The target was the LuxR-type helix-turn-helix domain of GacA, a response regulator from Pseudomonas viridiflava. Its binding site was a mostly helical surface, with a hydrophobic patch bordered by polar and charged residues.

Target sequence: NNSPFDLLSEREIQIALMIVGCQKVQTISDKLCLSPKTVNTYRYRIFEKLSISSDVELALLAVRHG

Starting sequence of the 87-residue minibinder: SKREERQEAIIEKFVTPVIFDFLGTKDAELLKNFLREVVKAAVNGEFTDETALKIYNKYFPKSKVPDKTKLKLLKVFVREFENYMEQ

Target residues V20, V56, A59, L60 and V63 formed the patch, with K24, R43, D55 and E57 around it. The binder faced them mainly through helices 2 and 5. All structures and binding effects here are model predictions, and experiments might show otherwise. Each candidate was built from the best design so far and compared with it.

The first candidate combined K75F and E80H in helix 5. K75 had only grazed target C22, whereas E80 had formed a salt bridge with target R43 and hydrogen bonds to the backbone of D55 and V56. The pair was predicted to be strongly deleterious. No reliable pose emerged, plausibly because histidine could not replace a carboxylate suited to both arginine and backbone amides.

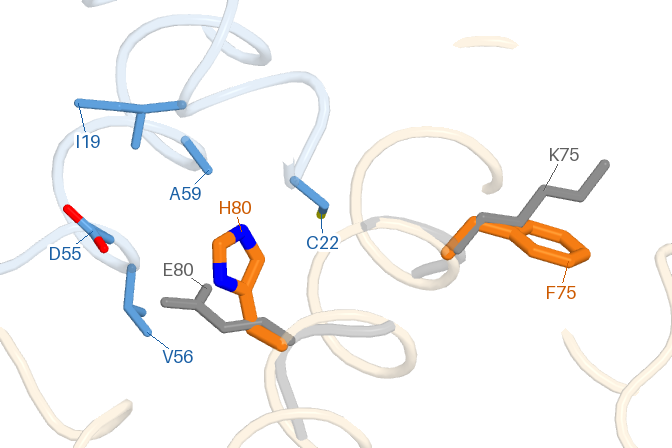
E80H and K75F near target C22, D55 and V56, with the old binder overlaid on the new pose, old side chains gray, new ones orange and target residues blue. These views use one predicted model apiece and draw its polar contacts as dashes; the text counts only contacts that most of the models share.

V18N and F77W altered a helix 2 valine that lay against target E57 and a helix 5 ring that rested on target V56. Predicted binding diminished sharply, and the binder could not be placed with confidence. The larger ring may have crowded V56, although its effect was not separated from that of the asparagine.

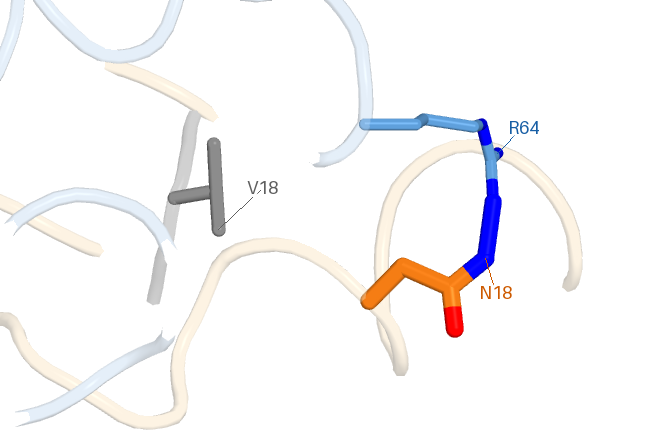
V18N and target R64, with the old binder overlaid on the new pose.

In the candidate carrying T16N, T69S and K75M, the original loop residue T16 had hydrogen-bonded to target E57, T69 had contacted target V63, and K75 had brushed target C22. This was a much poorer predicted binder. N16 kept the hydrogen bond, but S69 scarcely reached V63, and binder I19 lost target V56 and E57. New polar contacts elsewhere apparently could not compensate for looser packing.

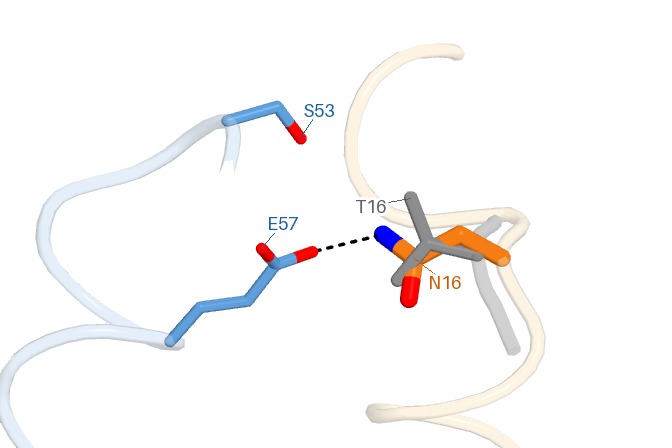
T16N beside target S53 and E57.

V18A alone shortened the side chain lying against target E57. The change was predicted to be neutral and was not kept. Alanine still touched E57, suggesting that valine's extra methyl groups contributed little.

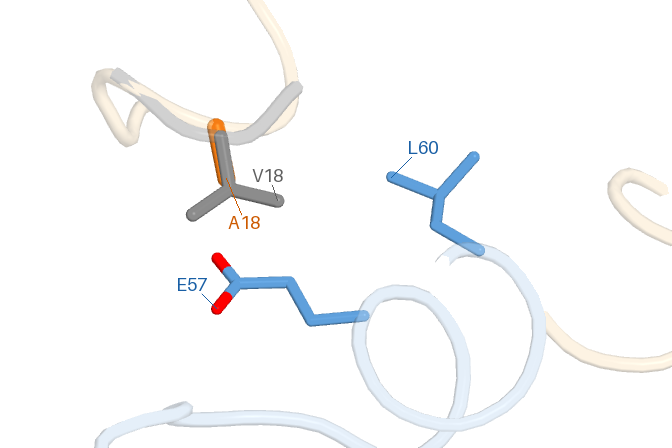
V18A beside target E57 and L60.

I19K, D21W and E80Q came next. In helix 2, I19 had covered target V56 and E57 and D21 had skimmed target R64, while E80 had engaged target R43 and the backbone of D55 and V56. Together the changes were predicted to destabilize the complex severely, leaving no dependable pose. Placing a charge against hydrophobic V56 and removing the charge opposite R43 were both plausible causes.

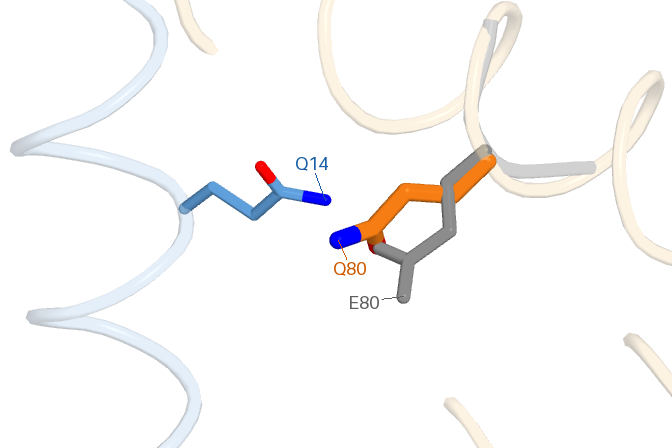
E80Q and target Q14, with the old binder overlaid on the new pose.

F14S, F22V and R79S trimmed three large side chains. F14 in helix 1 had met target S54 and V56, F22 in helix 2 had met target L60, and R79 in helix 5 had met target K24. The candidate was predicted to bind far more weakly. V22 still reached L60 and S79 touched target C22, but S14 had no stable partner. Reduced burial of the hydrophobic patch probably contributed.

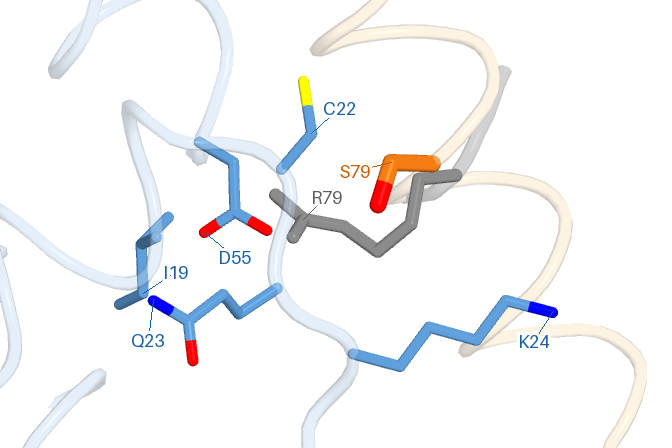
R79S near target C22, Q23 and K24.

K75I and F77I put isoleucines where the binder had grazed target C22 and leaned on target V56. The predicted effect was highly deleterious, with no well-defined binding arrangement. Alongside the candidate containing F77W, this hinted that position 77 needed the shape of phenylalanine, though neither substitution was tested alone.

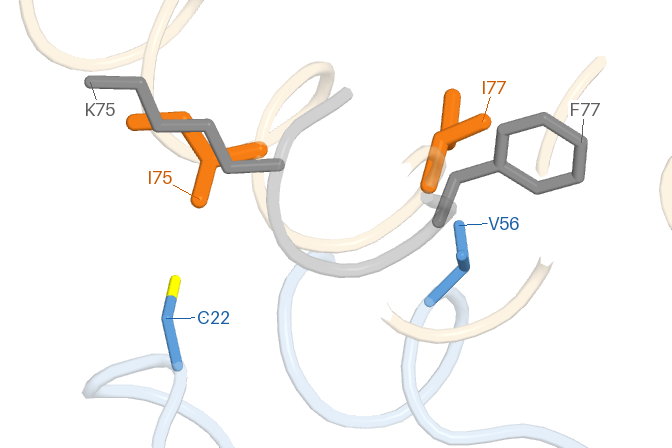
F77I and K75I near target C22 and V56.

V76F, E80N and N83M all lay along helix 5. V76 had nestled among target C22, D55, V56 and A59, E80 had paired with target R43, and N83 had just reached target V25. The combination was predicted to diminish binding greatly. No trustworthy pose remained to explain why, but crowding at position 76 and loss of the salt bridge were reasonable suspects.

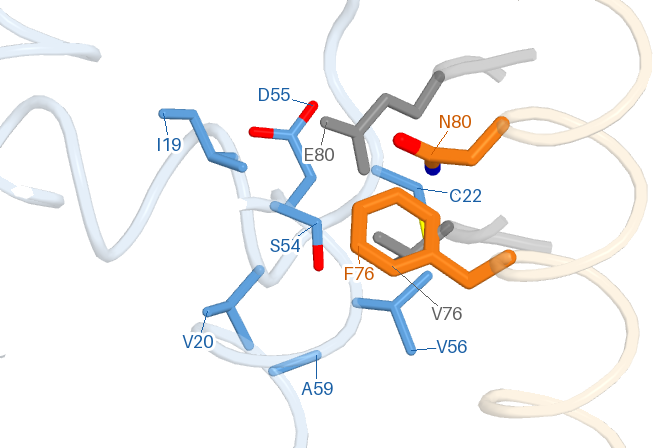
V76F and E80N near target C22, D55, V56 and A59.

Another candidate joined F14H with K72L and L73F in helix 5. F14 had touched target S54 and V56, K72 had hydrogen-bonded to the backbone of target V20, and L73 had rested on target A59 and L60. These changes were predicted to boost binding, and the candidate became the best design so far. H14 retained the old partners, L72 settled against V20 and A59, and F73 covered V56 and L60. Binder N83 also gained packing with target V25, and binder E86 a salt bridge with target K24. Fuller coverage of the hydrophobic patch may have outweighed the lost hydrogen bond, but no single change could be credited.

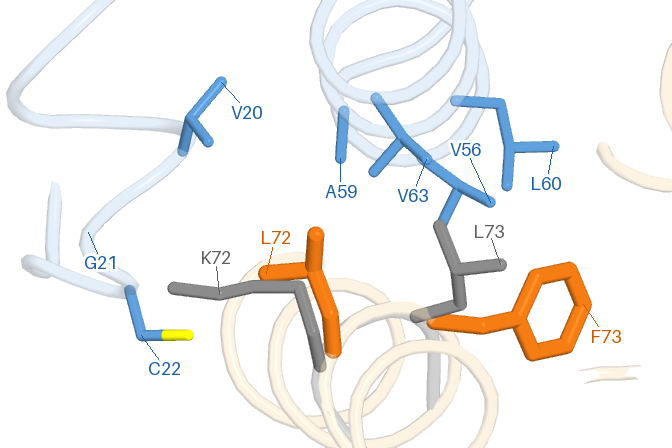
K72L and L73F near target V20, V56, A59 and L60.

On this new background, F73Y added a hydroxyl to the ring over target V56 and L60, and Q87L replaced the terminal residue, which had lightly touched target N40. The result was a poorer predicted binder. L87 made a backbone hydrogen bond to target K24, but Y73 lost L60, and binder I19 and L72 also lost packing. The hydroxyl may have been poorly accommodated in such nonpolar surroundings.

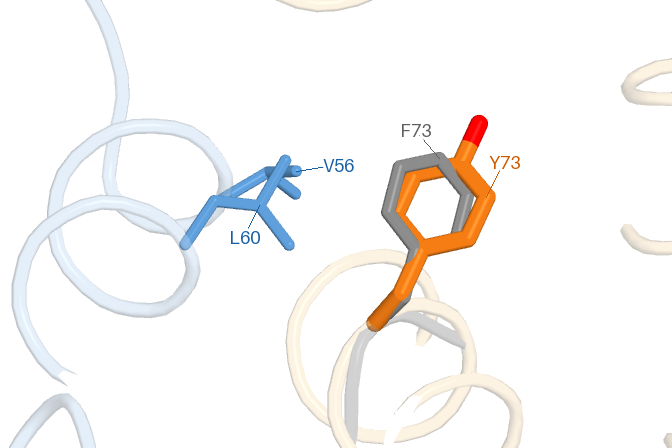
F73Y beside target V56 and L60.

H14F, V18Y and F22V changed the residues lying on target S54 and V56, on E57, and on L60, respectively. The candidate was predicted to bind more weakly. Those contacts survived, and Y18 added packing and a hydrogen bond to the backbone of target L61. However, binder I19, N83 and E86 lost contacts with target V56, V25 and K24, respectively, suggesting that the reshaped helix 2 had shifted the binder.

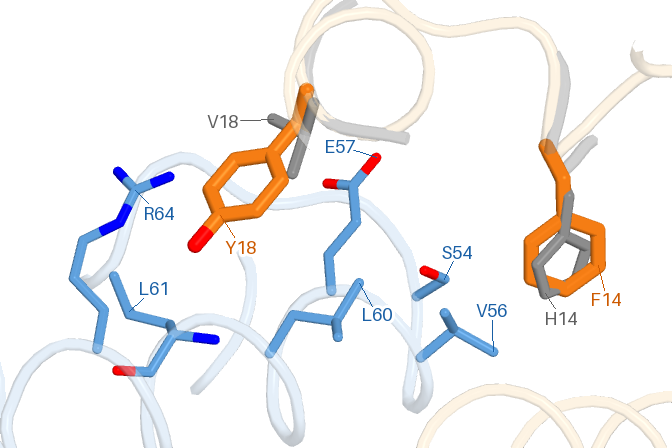
V18Y and H14F near target S54, V56, E57 and L61.

F22Y, T69L and N83I were introduced together. F22 had rested on target L60, T69 by now only grazed target V63, and N83 had contacted target V25 and hydrogen-bonded to its backbone. The changes were predicted to destabilize the complex substantially. Each new side chain packed against the same partner, but isoleucine could not supply the hydrogen bond, and binder L72 lost target V20 and A59. Those losses probably outweighed the closer contact with V63.

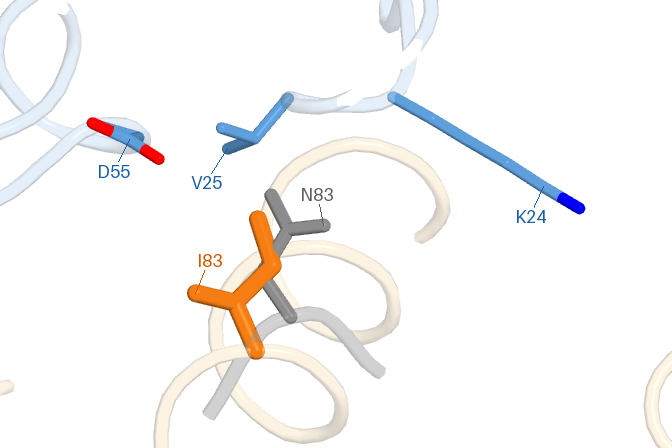
N83I near target K24, V25 and D55.

K13M, at a helix 1 position that scarcely reached target S53, was paired with V18A, beside target E57. The pair was predicted to be slightly beneficial and was carried forward. M13 remained marginal, A18 still touched E57, and the salt bridge from binder E86 to target K24 disappeared, so the contacts did not explain the gain.

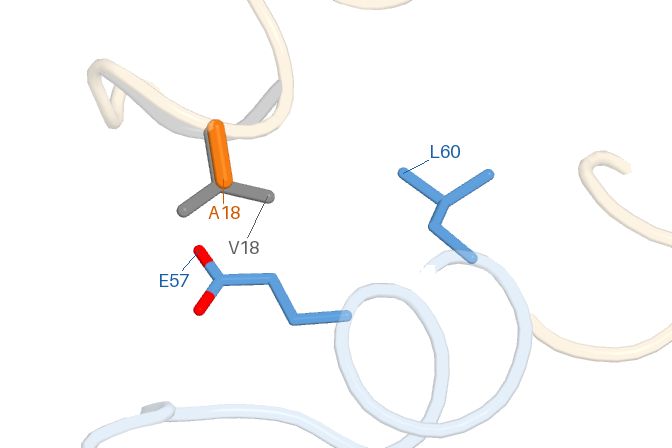
V18A near target E57 and L60.

H14T, T69V and V76L followed. H14 had lain on target S54 and V56, T69 had skimmed target V63, and V76 had fitted against target D55, V56 and A59. Predicted binding was far weaker, and no convincing pose was found. As with phenylalanine earlier, leucine may have been too large for position 76, although losing the ring at position 14 could also have mattered.

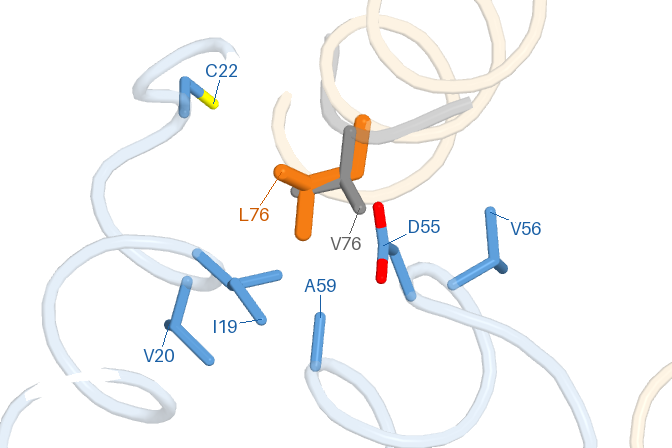
V76L among target V20, D55, V56 and A59.

R79N replaced an arginine that, in the best design so far, stretched along target C22, Q23 and K24 and hydrogen-bonded to the C22 backbone. It was predicted to stabilize the complex slightly and was retained. N79 touched C22 and hydrogen-bonded to the Q23 backbone, while binder V76 gained contact with target V20. A short, neutral amide may have suited this loop by bonding to its backbone without bringing positive charge near K24.

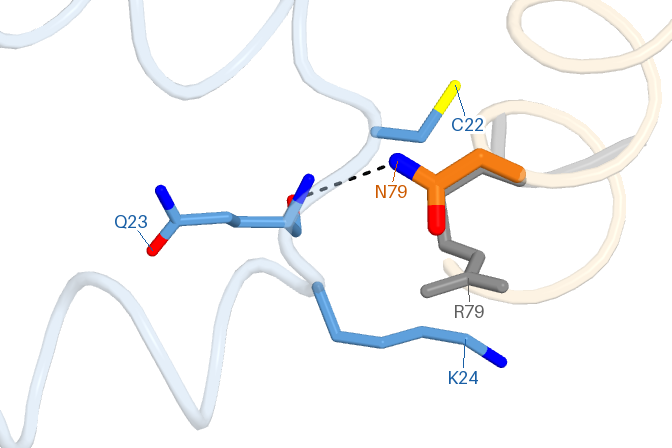
R79N beside target C22, Q23 and K24.

A18E, I19T and N79T altered the alanine on target E57, the isoleucine on target V56 and E57, and the asparagine at target C22 and Q23. The set was predicted to be neutral and was not adopted. E18 brought a like charge near E57, T19 lost most of its packing, and T79 touched C22 and K24. The salt bridge to target K24 passed from binder E82 to E86. The contacts left it unclear why the apparent costs were tolerated.

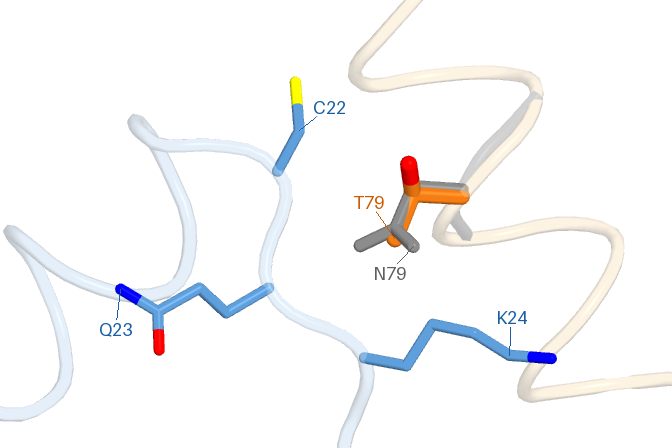
N79T beside target C22, Q23 and K24.

K75E and Q87T changed residues in only glancing contact with target C22 and N40. Predicted binding was essentially unchanged, and the best design so far stood. E75 remained marginal and T87 had no lasting contact, as might be expected of peripheral positions. Binder N83 lost its hydrogen bond to target V25, suggesting that this bond was not essential.

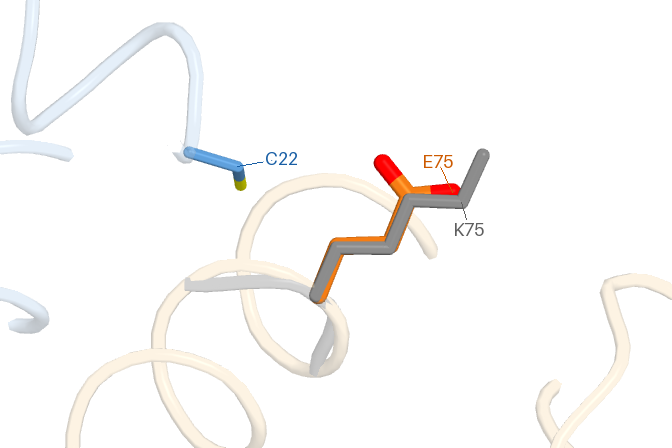
K75E beside target C22.

M13H, V76F and F77W placed new rings where M13 had grazed target S53, V76 had sat among target V20, D55, V56 and A59, and F77 had met V56. This candidate was a far poorer predicted binder, with no reliable placement on the target. Excess bulk around V56 was again a likely cause.

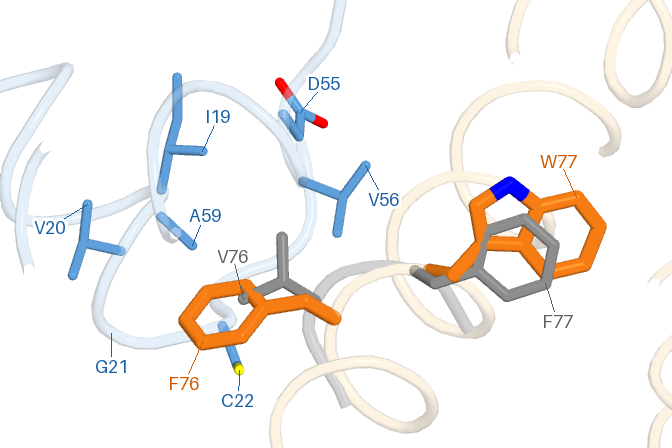
V76F and F77W near target V20, D55, V56 and A59.

The best design overall was therefore the candidate that introduced R79N, which also carried K13M, F14H, V18A, K72L and L73F. It had a confidently modelled interface and was predicted to bind far more tightly than the start.

Final sequence: SKREERQEAIIEMHVTPAIFDFLGTKDAELLKNFLREVVKAAVNGEFTDETALKIYNKYFPKSKVPDKTKLLFLKVFVNEFENYMEQ

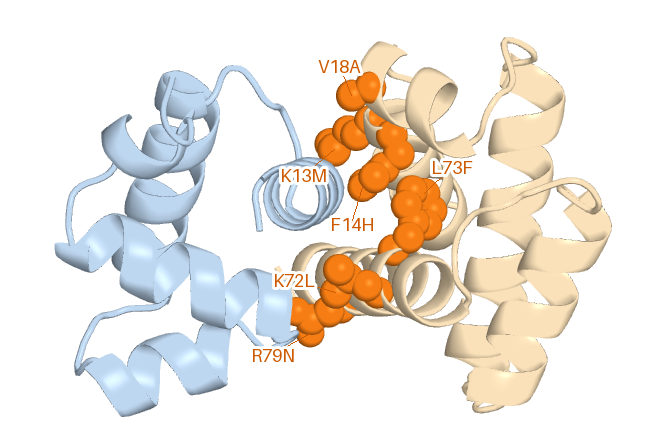
The whole final complex, with the target pale blue, the binder pale orange and side chains that differ from the start as orange spheres.

Overall, the predictions favored a closely fitted hydrophobic face over target V20, V56, A59 and L60. The binder supplied it with leucine at 72, phenylalanines at 22, 73 and 77, and a compact valine at 76, supported by a ring at 14 and isoleucine at 19. Around that face, they favored glutamate at 80 for target R43 and the backbone of D55 and V56, threonine at 16 for target E57, asparagines at 79 and 83 for the target backbone, and an acidic residue near target K24. Alanine sufficed at binder position 18, and positions 75 and 87 tolerated polar replacements. Although most evidence came from combined changes, the predictions argued against enlarging binder V76, reshaping F77, removing the charge of E80, placing lysine at 19, or adding hydroxyls to the rings over target L60.